# Shaping a minibinder interface with bacterial calpastatin

The target is a bacterial calpastatin, or possibly one domain of it: MPLIYDPRPYLMSPANSLHRFLDAQASAYPKALAELQRGRKQSHWMWFIFPQLQGLGRSATAQYYALRDAEEAWAYAQHPQLGSRLQLLCTTLLALPSADATRILGSPDELKLRSCMTLFDAVCPAQPVFQQVLDKFFQGQPDAQTLRLLYPERK

The starting design is a 75-residue minibinder: DDDYDDEDGYTPEERRRRRRRRRRRRRRGDENDPETRRALERYRRYKQFYAQMFGPSQISLEDFRRFMRLFEQYQ

Folding the sequences together gives this model.
Amino acid sequence: MPLIYDPRPYLMSPANSLHRFLDAQASAYPKALAELQRGRKQSHWMWFIFPQLQGLGRSATAQYYALRDAEEAWAYAQHPQLGSRLQLLCTTLLALPSADATRILGSPDELKLRSCMTLFDAVCPAQPVFQQVLDKFFQGQPDAQTLRLLYPERK
Amino acid sequence: DDDYDDEDGYTPEERRRRRRRRRRRRRRGDENDPETRRALERYRRYKQFYAQMFGPSQISLEDFRRFMRLFEQYQ
Repeated sequence: MPLIYDPRPYLMSPANSLHRFLDAQASAYPKALAELQRGRKQSHWMWFIFPQLQGLGRSATAQYYALRDAEEAWAYAQHPQLGSRLQLLCTTLLALPSADATRILGSPDELKLRSCMTLFDAVCPAQPVFQQVLDKFFQGQPDAQTLRLLYPERK
Repeated sequence: DDDYDDEDGYTPEERRRRRRRRRRRRRRGDENDPETRRALERYRRYKQFYAQMFGPSQISLEDFRRFMRLFEQYQ
């Protein structure tokens, strides 16, 4: 582990904040995966299965599961369970015969998917699956509000 | 903002207001807005810059943070 003068441990807290996703997913992840495999979301899991960047949702639930910043999103994607689950959820979506995200997820949950894929494509561009979901379901168009939060204009 | 919320915790009037806002945003077409176009261009440049520096490689958190700072300065 780092020496006393290494700033990395001081600046790295994202792993401790990810427990909320592990807690929620303990019972809900198998259900979410099965619903996506059948091509239709039927229960409420969007907030912690396809998380969004902070600043988009206003409800208490949306705020609780919001990813704080790009570093927390990066940590989520690198997490051995959460990252692997996100990959499988994305490849599951890519395997579906339908390209209609609104039919699969309903509104406004399809916008949450677009936002989530934009965020993870931005923080983990080496993982092609996120852009592939954007290509399949959203004509390759990322979510503009997510990008404005990630890349605020300097003025 | 409101486009990404569920409607829990809002009054019926607030829910109607939020649905009207979502309809207006959908009618305007996000891709024609100049602020949206600038955000998309920054994103494209970000991905190009990342690919030039790292190719298809995943990077450490430390490298990611340094890259984000460098890209912000390049803007």

The site has three regions. The binder's N-terminal loop lies against target Trp47, Leu56 to Ser59, and Leu111. Its helix 2 crosses target Asp121, Gln131 and the stretch from Pro142 to Glu153, while its helix 3 rests on target Ala70, Glu71, Trp74 and Val123.

Nothing here was measured, and every structure and outcome is a computed prediction. Each variant adds mutations to the best binder so far, called the template, and is compared with it.

## Helices 2 and 3

R38E+F64W+E72L is predicted to be tolerated, and the template stays as it is. In helix 3, Trp64 keeps the contacts of Phe64 with target Ala70 and Val123 but loses Glu71 and Trp74. Leu72 gives up a salt bridge to target Arg154, and Glu38 in helix 2 turns a salt bridge with target Glu153 into a meeting of like charges. These peripheral ion pairs may matter little, or new contacts elsewhere may offset their loss.

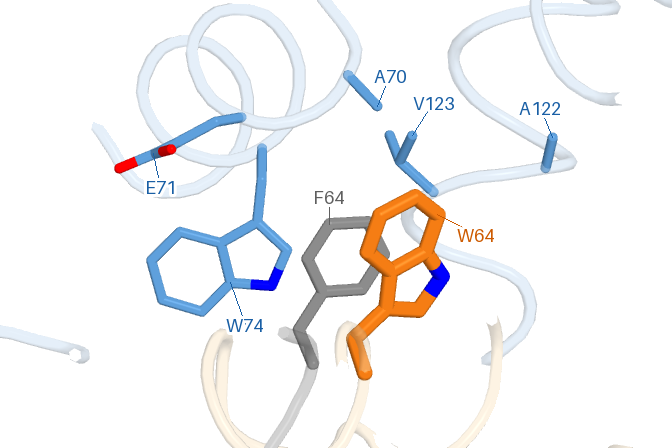
F64W beside target Ala70, Glu71, Trp74 and Val123, with the old side chain gray, the new one orange and target residues blue. Throughout, dashed lines are the polar contacts of just the one model drawn; the text follows the consensus of the predictions, so the two can differ.

The calculation favors D8E+Y43R, which becomes the template. In helix 2, Tyr43 donates a hydrogen bond to target Asp121. Arg43 makes a salt bridge instead and hydrogen bonds to target Gln131, taking that partner from binder Lys47, while still lying against target Pro142, Leu147 and Tyr151. A long aliphatic stem with a charged tip suits such mixed surroundings. Position 8 has no stable contact in either form, so Arg43 is the likelier cause, although it is not tested alone.

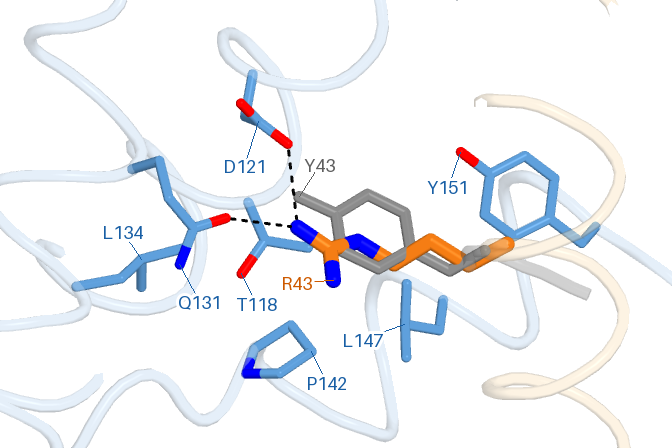
Y43R among target Asp121, Gln131, Pro142, Leu147 and Tyr151.

D30K+E35Q+Y50N is strongly disfavored. Reversing the charge at loop position 30 removes a salt bridge to target Arg114, and neutralizing Glu35 in helix 2 removes another to target Arg148. Further along that helix, Asn50 hardly reaches target Pro125, against which the tyrosine ring packs in the template. Any of the three losses could contribute.

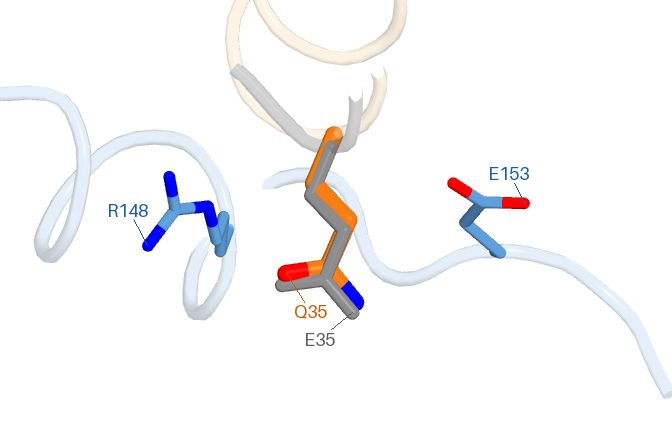
E35Q near target Arg148 and Glu153.

A39L+Y46S, both in helix 2, is predicted to be advantageous and is carried forward. Ala39 touches target Leu147, whereas the longer leucine also covers Arg148, whose stem offers nonpolar surface. Ser46 abandons the tyrosine's contacts with target Ala122 but stays against Tyr151. Nearby, binder Lys47 now reaches target Pro125 and Gln131, and binder Arg38 hydrogen bonds to the backbone of target Tyr151. The helix may be better seated, even though binder Asp30 and Asp33 lose their salt bridges.

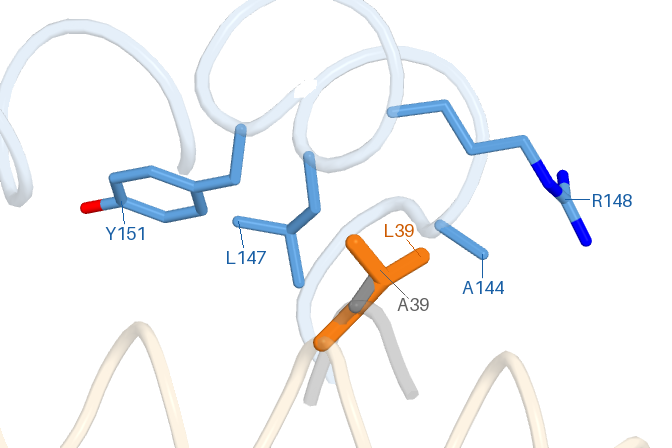
A39L beside target Ala144, Leu147, Arg148 and Tyr151.

## The N-terminal loop and the aromatic contacts

With D5E+E14Q+T36V the calculation shows no real change, and the template is retained. Like Asp5, Glu5 lies against target Gly57 and Arg58 and hydrogen bonds to the Arg58 backbone, though it loses the bond to Ser59. Position 14 in helix 1 stays clear of the target, and Val36 in helix 2 merely grazes target Ala144 and Arg148.

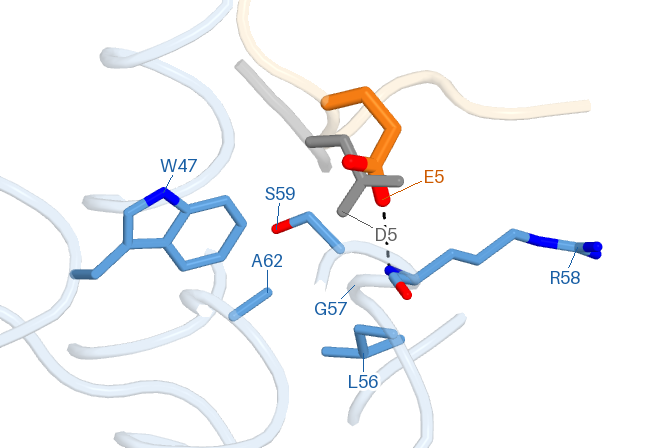
D5E beside target Trp47, Gly57, Arg58 and Ser59.

D5E+R42A is also predicted to be tolerated, without displacing the template. This time Glu5 keeps both backbone hydrogen bonds and adds contacts with target Trp47 and the Ser59 side chain, so either acid appears to fit this loop. In helix 2, Ala42 touches target Tyr151 as the arginine does, suggesting that the positive charge is dispensable.

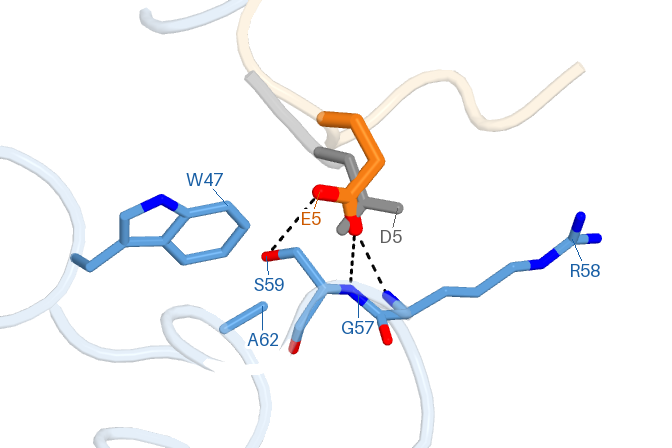
D5E with target Trp47, Gly57, Arg58, Ser59 and Ala62.

Y4Q+E35Q+S46E is predicted to be severely damaging. The model cannot place the binder reliably, so only the template's contacts offer clues. There Tyr4 packs against target Leu56, Leu111 and Gln145 and hydrogen bonds to Asp143, a dual role that glutamine would struggle to fill. Glu46 would bring a negative charge beside target Tyr151. Glu35 has no salt bridge in this template and lies near the like charge of target Glu153, making its replacement a less obvious cause.

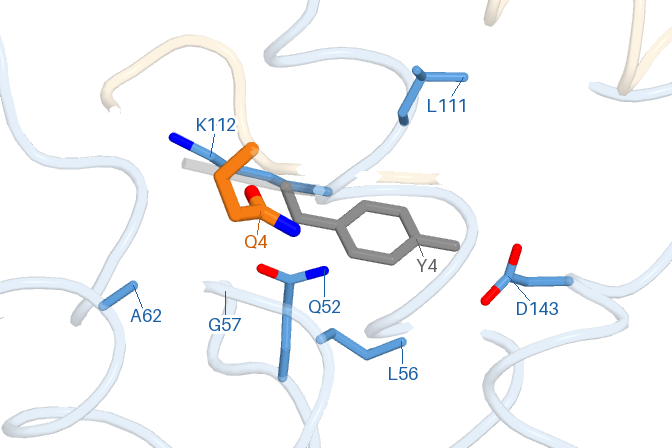
Y4Q with target Leu56, Leu111, Lys112 and Asp143.

The calculation heavily disfavors Y4R+Y50K+F64R, again finding no dependable binding arrangement. Three rings give way to positive side chains: Tyr4 against target Leu56 and Leu111, Tyr50 against target Pro125, and Phe64 against target Trp74 and Val123. Charged groups are costly to strip of water and probably suit these nonpolar patches poorly, but their separate effects are unknown.

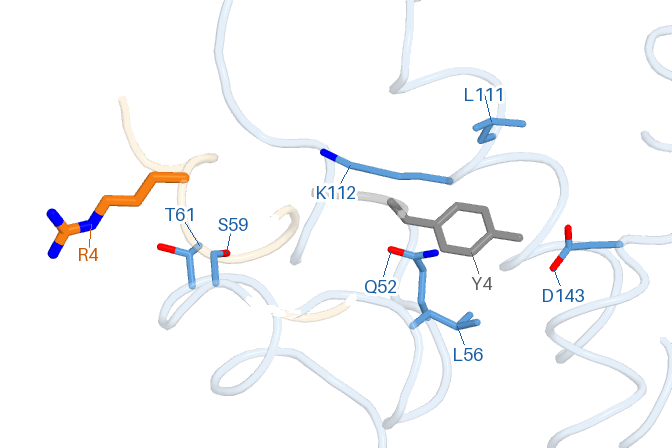
Y4R, laid onto the template's pose, near target Gln52, Leu56, Leu111 and Asp143.

L40F+Y50H+F64M is strongly disfavored as well. In helix 2, Phe40 extends the leucine's contact with target Pro142 to Gln141, Ala144 and Leu147, and His50 still meets target Pro125. Met64 loses target Val123, while binder Arg38 and Lys47 shed contacts. The added bulk may shift helix 2, but the contacts do not clearly account for so large a decline.

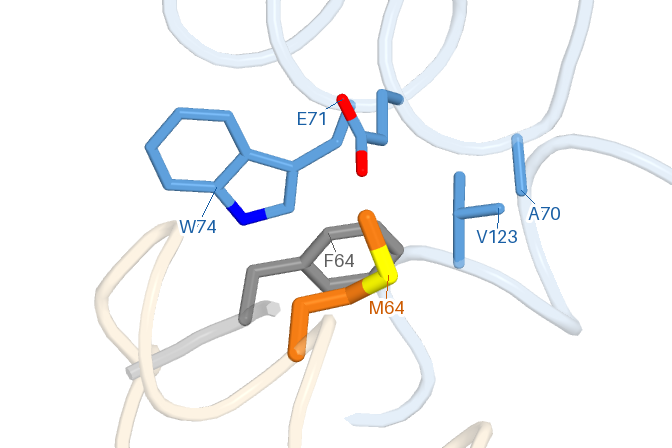
F64M beside target Ala70, Glu71, Trp74 and Val123.

## Helix 1 and the surrounding contacts

R26W+Y50I+I59L is predicted to be damaging. In helix 1, Trp26 trades the arginine's salt bridge to target Glu110 for packing against Arg114. Ile50 still touches target Pro125, although binder Lys47 no longer does. At loop position 59, side-chain packing on target Trp74 gives way to a backbone hydrogen bond. Every variant replacing Tyr50 has declined, which points to a preference for tyrosine, though other mutations always accompany the replacement.

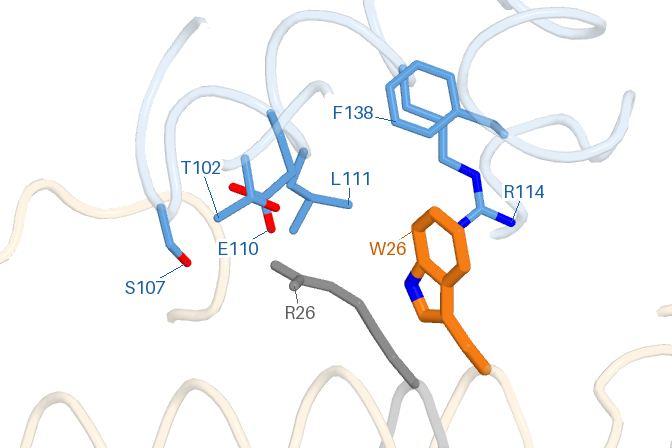
R26W near target Ser107, Glu110, Leu111 and Arg114.

D3L+G29D is favored by the calculation and becomes the template. Neither original residue has a stable target contact. Leu3 only brushes target Pro108 and Leu111, but Asp29 in helix 1 packs against target Ala144 and forms a salt bridge with Arg148. Binder Arg25 also meets target Gln145. The new ion pair is a plausible source of the gain, even with binder Arg28 now close to the same target arginine.

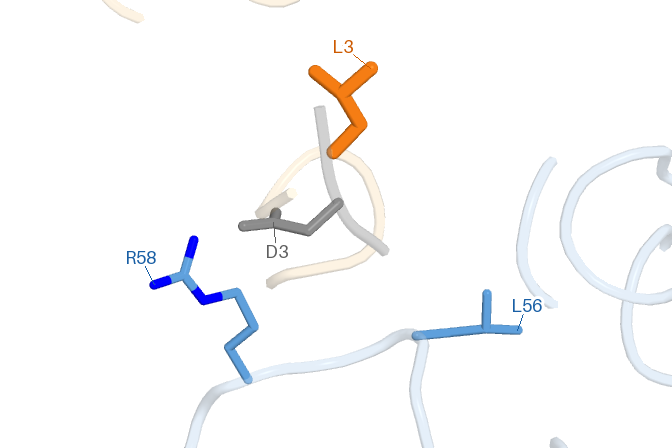
D3L with target Leu56 and Arg58.

S46K+L61I proves neutral in the calculation and is not adopted. Lys46 contacts target Tyr151 as the serine does, so a long side chain can be accommodated there. In helix 3, Ile61 preserves the leucine's packing against target Glu71 and Trp74, as expected of a similar nonpolar residue. Binder Phe71 loses its contact with target Tyr151 at no evident net cost.

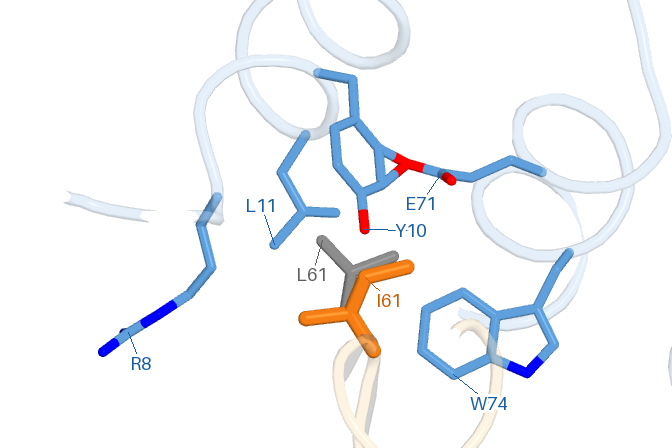
L61I near target Tyr10, Leu11, Glu71 and Trp74.

The calculation disfavors D2Q+R25H+L39F. Gln2 lies more closely against target Arg58, His25 still touches target Gln145, and Phe39 keeps the leucine's partners, target Leu147 and Arg148. However, binder Asp29 loses its salt bridge to target Arg148 and sits near the like charge of Asp143. The mutations may therefore act indirectly, by disturbing a neighboring ion pair.

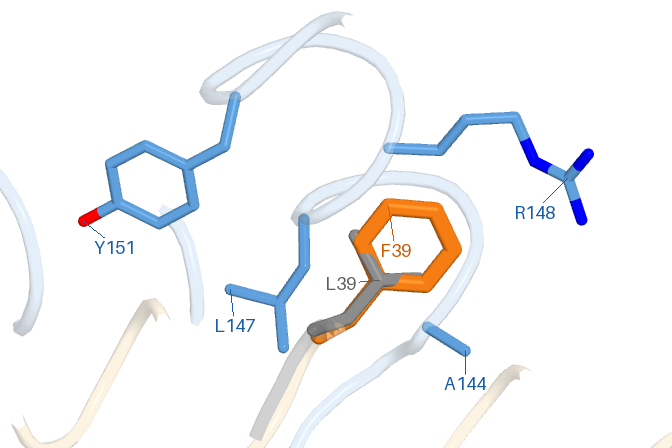
L39F beside target Ala144, Leu147, Arg148 and Tyr151.

## The binder's loops and the target's C-terminal stretch

D2S+D33N+R42L is predicted to be advantageous, and all three mutations enter the template. Whereas Asp2 scarcely meets target Arg58, Ser2 packs against it and hydrogen bonds to the backbone of target Leu56. Binder Asp5 also gains a bond to the target Ser59 backbone. Leu42 presents a wholly nonpolar side chain to target Tyr151, and loop residue Asn33 gives up only a glancing contact with target Arg148. Better seating of the N-terminal loop and nonpolar packing on the ring could both contribute.

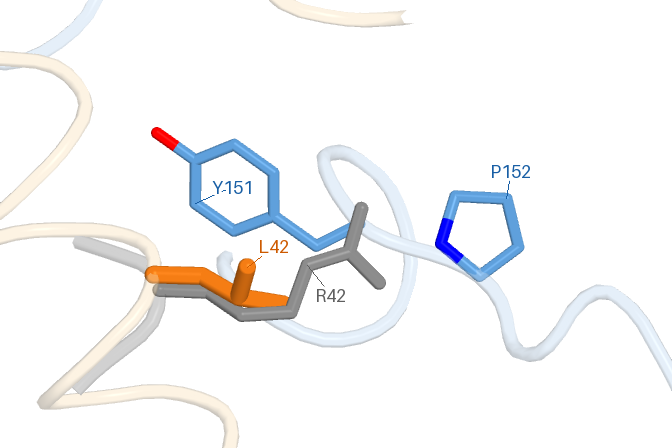
R42L beside target Tyr151 and Pro152.

D6E+L39A is disfavored by the calculation. In the N-terminal loop, Glu6 keeps the salt bridge to target Lys112 and remains near Asp109, but loses the shorter aspartate's hydrogen bond to target Trp47. Ala39 still touches target Leu147 and Arg148 with less surface to offer, and binder Glu35 loses a salt bridge to that arginine. Since variants with a larger or a smaller residue at position 39 both decline, leucine may be the best fit of the three.

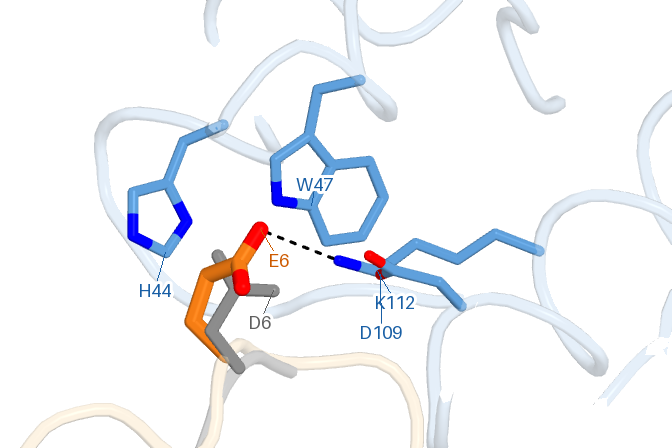
D6E among target His44, Trp47, Asp109 and Lys112.

E7R+E31Q is predicted to be damaging and is set aside. Glu7 packs against target Pro108, whereas Arg7 finds no stable partner. Binder Asp6 loses its bond to target Trp47 and binder Arg22 leaves target Pro108, suggesting that the charge reversal unsettles the N-terminal loop. Loop residue Gln31 adds only a faint contact with target Gln141.

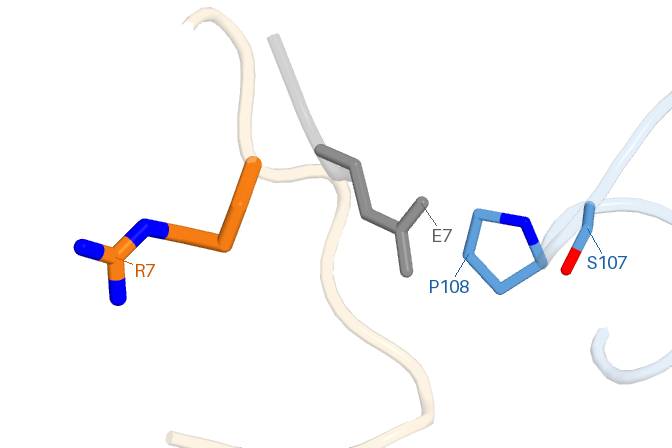
E7R near target Ser107 and Pro108.

## The interface as a whole

The best design carries D2S+D3L+D8E+G29D+D33N+A39L+R42L+Y43R+Y46S. The calculation favors it over the start by a wide margin and models its interface with confidence.

Its sequence is: DSLYDDEEGYTPEERRRRRRRRRRRRRRDDENNPETRRLLELRRRSKQFYAQMFGPSQISLEDFRRFMRLFEQYQ

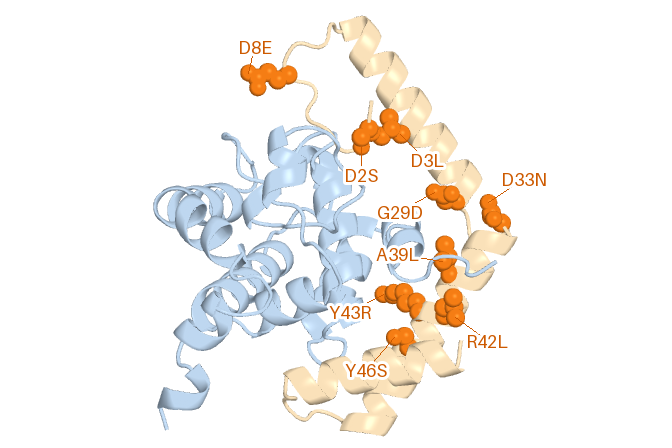
The final complex, with the target pale blue, the binder pale orange and side chains that differ from the start as orange spheres.

The predictions favor an N-terminal loop with small, polar Ser2 and an acid at position 5 bonding to the target backbone between Leu56 and Ser59. Tyr4 supplies a ring for target Leu56 and Leu111 and a hydroxyl for Asp143, while short, acidic Asp6 serves target Trp47 and Lys112.

In the center, they favor positive Arg43 and Lys47 at target Asp121 and Gln131, and acidic Asp29 and Glu35 at target Arg148. Leucines at 39 and 42 cover target Leu147 and Tyr151, and position 46 accepts serine or lysine. Tyr50 suits target Pro125, while an aromatic residue at 64 and a branched nonpolar one at 61 suit the patch around target Trp74.

The changes to avoid appear to be polar or charged replacements for the rings at 4 and 64, loss of Tyr50, a bulky ring at 39 or 40, a longer acid at 6 and a positive charge at 7. Because every variant combines mutations, these preferences remain inferences about single positions.